Nanobody Swaps on a Mixed Aromatic and Charged Surface

The chemical problem here is a surface of two characters. The target is the catalytic subunit of a bacterial molybdopterin synthase, an enzyme that helps build the molybdenum cofactor. At the chosen site its aromatic residues Y51, W121 and W133 offer broad, largely nonpolar faces, while R57, E58, K117, K123 and E135 place charges around them. A binder must cover the first group without mishandling the second.

Target sequence: MKVRLVRGPIDVAEMRARALSPNDGAVSVFEGAVRAEGDPDPIVALEYSAYEEMAIREMEKIREEALGRFAASDVLLVHRLGRLEVGEVSVAVVVAAPHRDAAFAACRFAIDELKAKAPIWKKEIRRGGGGAWVEPVEGA

The binder is a nanobody, numbered sequentially along its chain.

Starting nanobody: QVQLQESGGGLVQAGGSLRLSCAASGNTSSIIVTGWYRQAPGKEREFVAAITSRGRTFYADSVKGRFTISRDNAKNTVYLQMNSLKPEDTAVYYCASNPGEYWGQGTQVTVSS

The predicted pose of the binder on its target:
């Protein structure tokens, strides 16, 4: 599967291995990780949820557009759902291409579009308890 | 601590229109997305449409072009305008806010052929 929603850890090394072919000279990898943000009540975990069928559909459209706009050979998108602790990877994009310019451009395009368009939300869980759902902002 | 109340369901002839309302009360500032789901007898609940607090909309393919979701922030109410209704749209329609966090009681929509 080139596009996936998963509930366990993302195997980025496996994604990278699947993406490369003999004709590719570059791989670009983006990993989004949960960070401890906020003072004095920092985030300790995120909970990701999605409209899953719509999320897969949007991610497939993004993959197809990235392949159509850039000279990339393959684009893989994986997003993790459920509870993630600080430091865990929530999203990975892997792009293989003959040359580095396409690898960078397609990877940047894919992650920016995923954050802007996919119906995936996060709930910030803080040390003091309580959680708040956060609407994704474009470009963030 | 958010309560959702649907209204506007009923019986309508195929080709007709209905507008569903989902009124929210309580801590409504915590709502980031509100959506409509439906469940026909013997079927699983399925996604219909959603609108985010910033106004971005999502639609299931089966309703795209026929249904429109909108929001009136002053009334804390989300609307689902359902046009060109078909018998297969017959279901109980549920309003839900934030992924799986708050649910309304449901409103019956019946489309006669």
């Amino acid at each position: 599967m080139k596009v996936r929603l998963v509930r366990g850890p993302i195997d980025v090394a496996e994604m990278r291995a699947r993406a490369l072919s003999p004709n590719d000279g570059a791989v670009s990898v983006f990993e989004g990780a949960v960070r401890a943000e906020g003072d004095p009540d920092p985030i300790v975990a995120l909970e990701y949820s999605a409209y899953e069928e719509m999320a897969i559909r949007e991610m497939e459209k993004i993959r197809e557009e990235a392949l159509g706009r850039f000279a990339a050979s393959d684009v893989l998108l994986v997003h993790r759902l459920g509870r993630l602790e600080v430091g865990e990877v929530s999203v990975a994009v892997v792009v293989a291409a003959p040359h580095r310019d396409a690898a960078f451009a397609a990877c940047r395009f894919a992650i920016d579009e995923l954050k802007a368009k996919a119906p995936i939300w996060k709930k910030e869980i803080r040390r003091g308890g309580g959680g708040a759902w956060v609407e994704p902002v474009e470009g963030a | 601590q958010v309560q959702l109340q649907e209204s506007g369901g009923g019986l309508v002839q195929a080709g007709g229109s209905l507008r569903l309302s989902c009124a929210a009360s309580g801590n409504t500032s915590s709502i980031i997305v509100t959506g409509w789901y439906r469940q026909a007898p013997g079927k699983e609940r399925e996604f219909v449409a959603a609108i985010t607090s910033r106004g971005r909309t999502f639609y299931a393919d089966s309703v795209k072009g026929r249904f429109t979701i909108s929001r009136d922030n002053a009334k804390n109410t989300v609307y689902l305008q359902m046009n060109s209704l078909k018998p297969e749209d017959t279901a109980v329609y549920y309003c839900a806010s934030n992924p799986g966090e708050y649910w309304g009681q449901g409103t019956q929509v019946t489309v006669s052929s």

In the starting model, CDR1 residues I32 and V33 lay against the target's tryptophans, with I32 also reaching V134 and E135, and V33 reaching Y51. In CDR2, T52, S53 and R54 met E135, and F58 touched P119. In CDR3, P99 sat on S49, W121 and W133, while E101 paired with K123. The reference is the best design so far, beginning with this one. All structures and effects below were computed by a structure prediction model and have no experimental confirmation.

Trial 1. The swap was I32→S in CDR1, and it was predicted to destabilize the complex strongly. I32 had covered the target's W121, W133, V134 and E135. The model could not place S32 with confidence, so its contacts cannot be read. A likely reason is that a small, polar serine offers little nonpolar surface to two tryptophans. The reference stayed as it was.

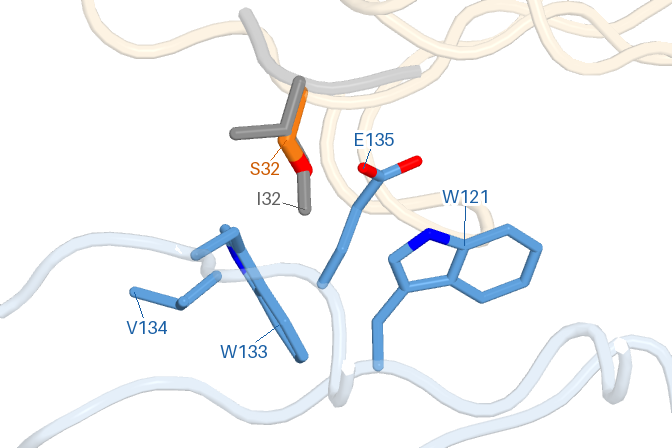
Close-up of I32→S near target residues W121, W133, V134 and E135, with the old side chain gray, the new one orange and the target blue. Here and below, any dashes link polar atoms that lie close in one sampled model; some don't hold up in repeat predictions, and the text doesn't count them.

Trial 2. T52→V/P99→V changed CDR2 and CDR3 together, and predicted affinity was essentially unchanged. T52 had hydrogen-bonded to the target's E135; V52 could not do so through its side chain and only grazed W121 and E135. V99 kept S49 and W121, gained Y51 and lost W133. Perhaps the losses and gains offset each other, but the pair cannot be separated. The reference was kept.

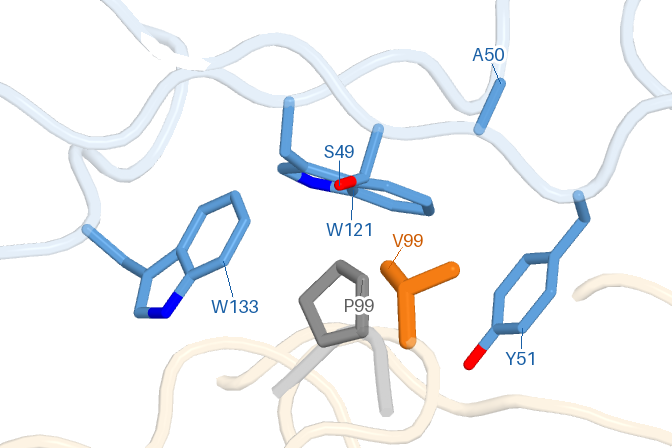
Close-up of P99→V with target residues S49, A50, Y51, W121 and W133.

Trial 3. I32→L/S53→T made a much poorer predicted binder. I32 had covered the two tryptophans, and S53 had hydrogen-bonded to the target's E135. Neither new side chain was placed confidently. Leucine is as greasy as isoleucine but branches further from the backbone, so shape may matter at position 32; the S53 swap could equally be involved. The reference did not change.

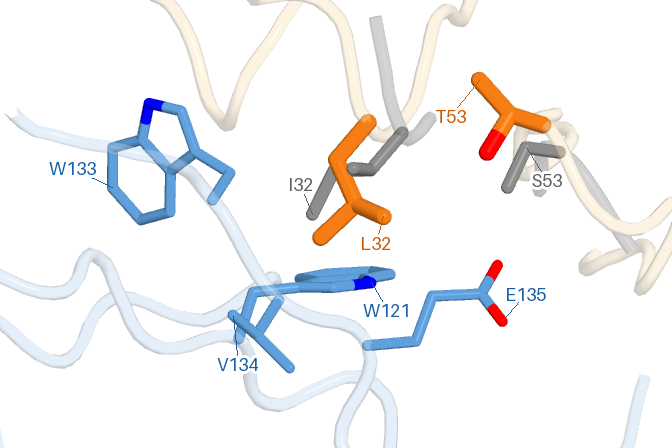
Close-up of I32→L and S53→T with target residues W121, W133, V134 and E135.

Trial 4. A50→P/F58→M/Y59→N altered three CDR2 positions, and the result underperformed the reference in silico. A50 had rested on the target's Y51, F58 on P119, and Y59 had only brushed M54. None of the three replacements had a reliable position in the model. Proline restricts the backbone and methionine lacks an aromatic ring, either of which might have hurt, but the trial does not say which swap did. The reference stayed.

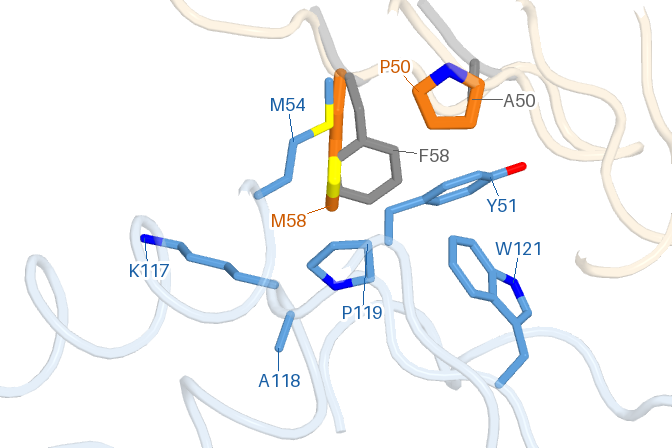
Close-up of A50→P and F58→M with target residues Y51, M54, K117, A118, P119 and W121.

Trial 5. I32→V/V33→L changed two neighbors in CDR1, and predicted affinity was lower. I32 had spanned W121, W133, V134 and E135 on the target, and V33 had touched Y51 and W121. Both new positions were uncertain in the model. Valine is smaller than isoleucine and leucine larger than valine, so the fit may have suffered at either place. The swaps were not carried forward.

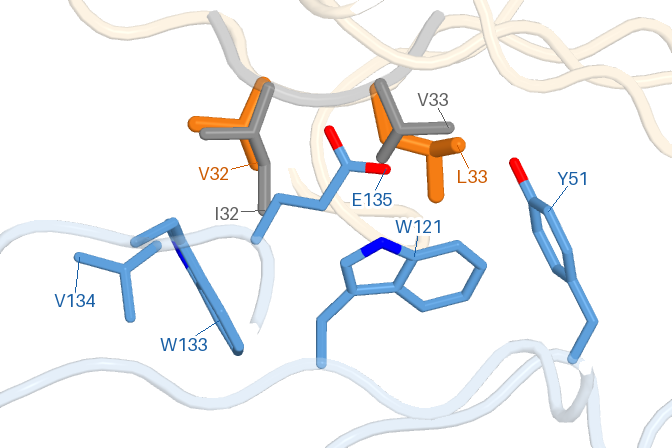
Close-up of I32→V and V33→L with target residues Y51, W121, W133, V134 and E135.

Trial 6. G35→A/S53→R was predicted to stabilize the complex, and both swaps entered the reference. G35 had only grazed the target's Y51, whereas A35 rested firmly on it. S53 gave up its hydrogen bond to E135, and R53 made only slight contact there. Elsewhere, R56 gained a salt bridge with E58, while R54 lost one with E135. The added methyl group at 35 and the positive charge near E135 are both plausible contributors, not separable here.

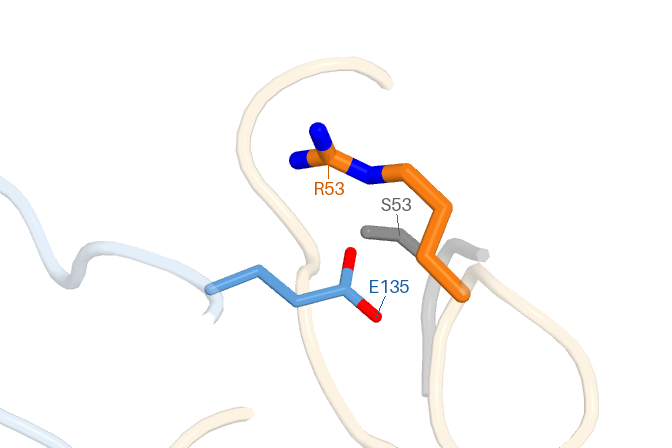
Close-up of S53→R with target residue E135.

Trial 7. A35→W replaced the new alanine with the largest side chain, and the complex was predicted to be far less stable. A35 had sat against the target's Y51; W35 could not be positioned confidently. The probable reason is size, since an indole needs much more room than a methyl group. A35 remained in the reference.

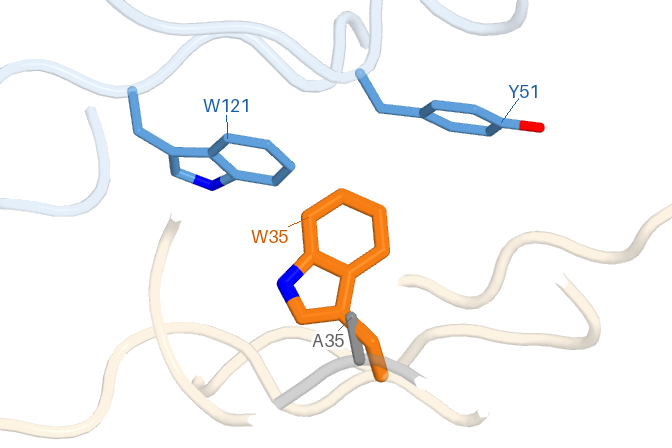
Close-up of A35→W with target residues Y51 and W121.

Trial 8. I32→G/R54→D was a far poorer predicted binder. I32 had covered the tryptophans, V134 and E135. R54 had also met E135, through a backbone hydrogen bond among other contacts, and had hydrogen-bonded to the backbone of the target's P136. Neither replacement was placed with confidence. Glycine removes the nonpolar side chain, and aspartate sets an acid near an acid; both may have contributed. The reference was retained.

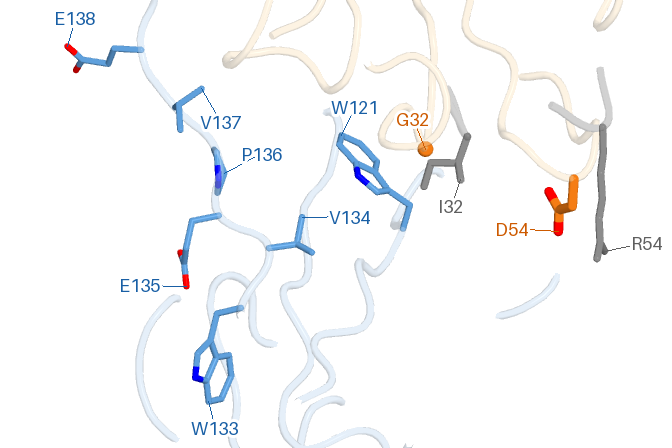
Close-up of I32→G and R54→D with target residues W121, W133, V134, E135, P136, V137 and E138.

Trial 9. Y59→D, a single swap late in CDR2, outperformed the reference in silico and was carried forward. Y59's backbone had hydrogen-bonded to the target's R57; D59 only skimmed R57 and M54. An acid near an arginine sounds helpful, but no salt bridge was modelled, so the contacts do not explain the gain.

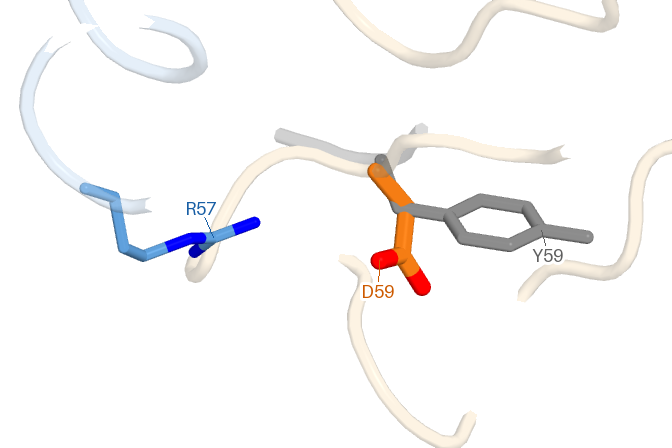
Close-up of Y59→D with target residue R57.

Trial 10. D59→N/E101→A was predicted to destabilize the complex strongly. N59 touched the target's M54 and R57 as lightly as D59 had. At 101, the glutamate's hydrogen bond to W133 vanished, leaving the alanine with faint contact. That loss is the clearer suspect, since alanine's side chain cannot hydrogen-bond, though the swaps were not tested apart. D59 and E101 both stayed.

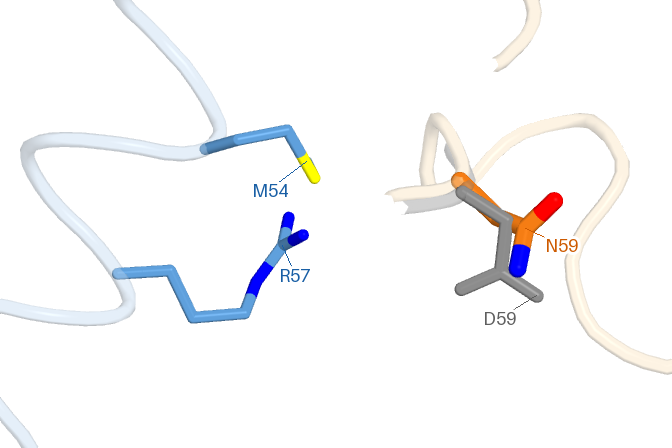
Close-up of D59→N with target residues M54 and R57.

Trial 11. F58→W, made alone, gave higher predicted affinity and joined the reference. F58 had touched the target's M54, E58 and P119. W58 kept all three, added W121, and hydrogen-bonded through its side chain to the backbone of K117. The likely reason is that tryptophan combines a larger aromatic surface with a polar N–H group, which phenylalanine lacks.

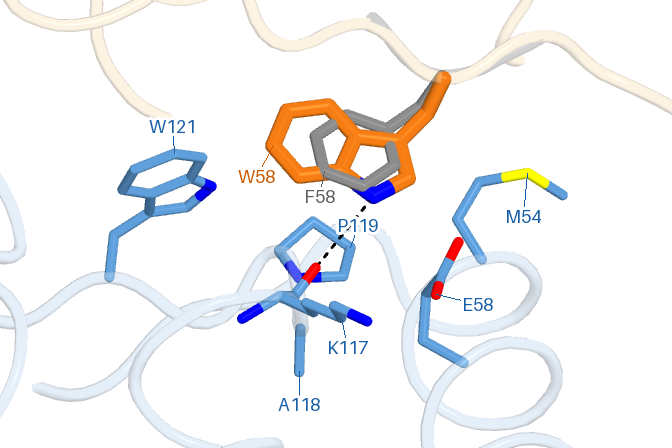
Close-up of F58→W with target residues M54, E58, K117, A118, P119 and W121.

Trial 12. I32→V/T52→S/P99→F was a better predicted binder, and all three swaps were carried forward. V32 kept W121 and W133 but gave up V134 and E135. S52 still rested on W121, as T52 had. F99 held P99's contacts with S49, W121 and W133 and added A50 and Y51. E101 regained its salt bridge with K123, while R54 lost one with E135. F99's broad aromatic surface is a plausible source of the gain, but no single swap can be credited.

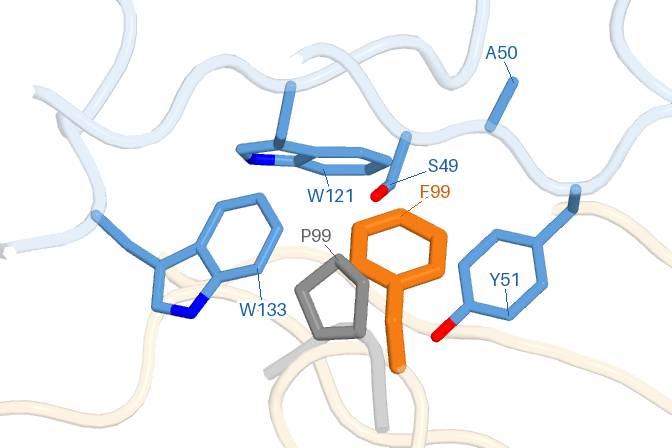
Close-up of P99→F with target residues S49, A50, Y51, W121 and W133.

Trial 13. A35→L underperformed the reference by a wide margin in silico. L35 still lay against the target's Y51, as A35 had, but F47 and A50 lost their contacts with that tyrosine. The bulkier side chain may have crowded its neighbors. Alanine was kept.

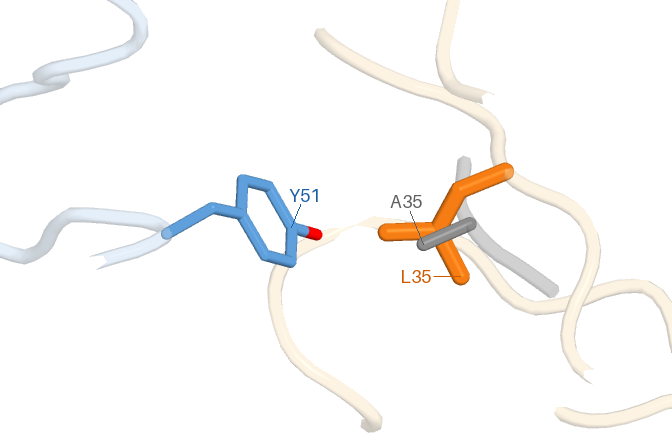
Close-up of A35→L with target residue Y51.

Trial 14. N98→K in CDR3 was predicted to destabilize the complex strongly. Lysine still contacted the target's W133, as asparagine had. Nearby, E101 lost its packing against W133, and S52 its contact with W121. These changes seem small for so large an effect, and the contacts do not settle the cause. N98 stayed.

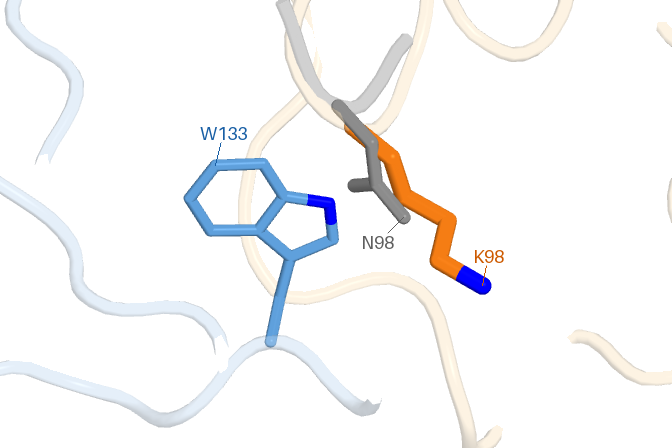
Close-up of N98→K with target residue W133.

Trial 15. N98→V tested a nonpolar side chain at the same place, and predicted affinity was again far lower. V98 also kept W133, and the only other recorded loss was S52's contact with W121. Both replacements removed asparagine's neutral amide, which may therefore matter, although no hydrogen bond to the target was modelled for it. The reference stood.

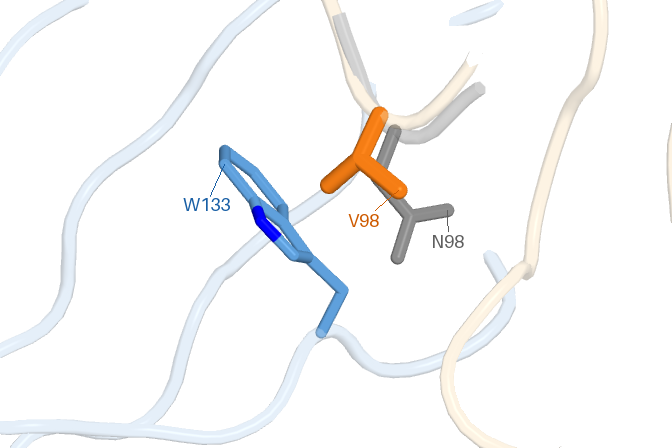
Close-up of N98→V with target residue W133.

Trial 16. D59→L left predicted affinity about where it was. The backbone hydrogen bond to the target's R57 was present with either residue, which fits the lack of change, since a backbone bond need not depend on the side chain. It also suggests that a negative charge is not essential here. D59 was retained.

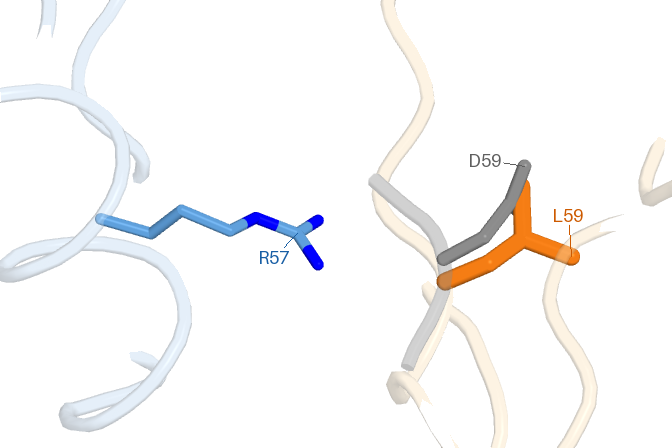
Close-up of D59→L with target residue R57.

Trial 17. D59→Y/F99→V was a poorer predicted binder. Y59 lost the backbone hydrogen bond to the target's R57, keeping only light contact. V99 held S49, A50, Y51 and W121 but gave up W133, consistent with its smaller size. Y37 gained contact with Y51, evidently not enough to compensate. Either swap could be responsible, and neither was adopted.

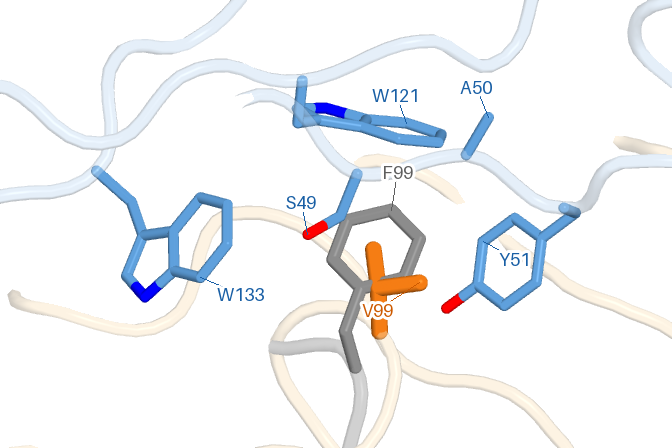
Close-up of F99→V with target residues S49, A50, Y51, W121 and W133.

The best design overall was therefore the reference from trial 12, predicted to be a far better binder than the starting nanobody. It carries I32→V, G35→A, T52→S, S53→R, F58→W, Y59→D and P99→F.

Final sequence: QVQLQESGGGLVQAGGSLRLSCAASGNTSSIVVTAWYRQAPGKEREFVAAISRRGRTWDADSVKGRFTISRDNAKNTVYLQMNSLKPEDTAVYYCASNFGEYWGQGTQVTVSS

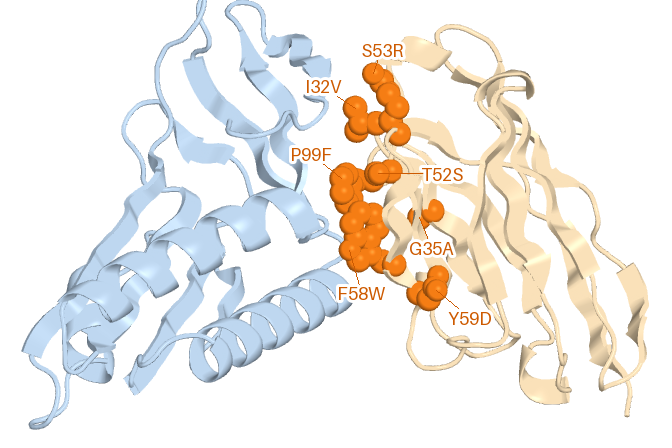
The whole final complex, with the target pale blue, the binder pale orange and the side chains that differ from the start shown as orange spheres.

What this target wants from a binder, as far as the predictions go, is nonpolar cover over its aromatics with matched polar groups around them. The clearest single lesson is binder position 58, where tryptophan was favored over phenylalanine. At 99, phenylalanine belonged to the best combination, and valine was no improvement in either pair that contained it. Position 32 favors a branched nonpolar side chain: isoleucine and, in the final setting, valine served, while serine failed clearly. Position 35 favors alanine; leucine and tryptophan were much too large.

Around the rim, the predictions favor keeping E101 near the target's K123 and W133, and arginines at 53 and 54 near E135, though the evidence on these comes only from combined swaps. N98 should stay, even though its contacts do not show why. Position 59 is more forgiving: aspartate and leucine were equivalent, and aspartate was preferred to tyrosine. The things to avoid are bulk at 35, lost nonpolar cover at 32, and, more tentatively, an acid at 54 facing E135.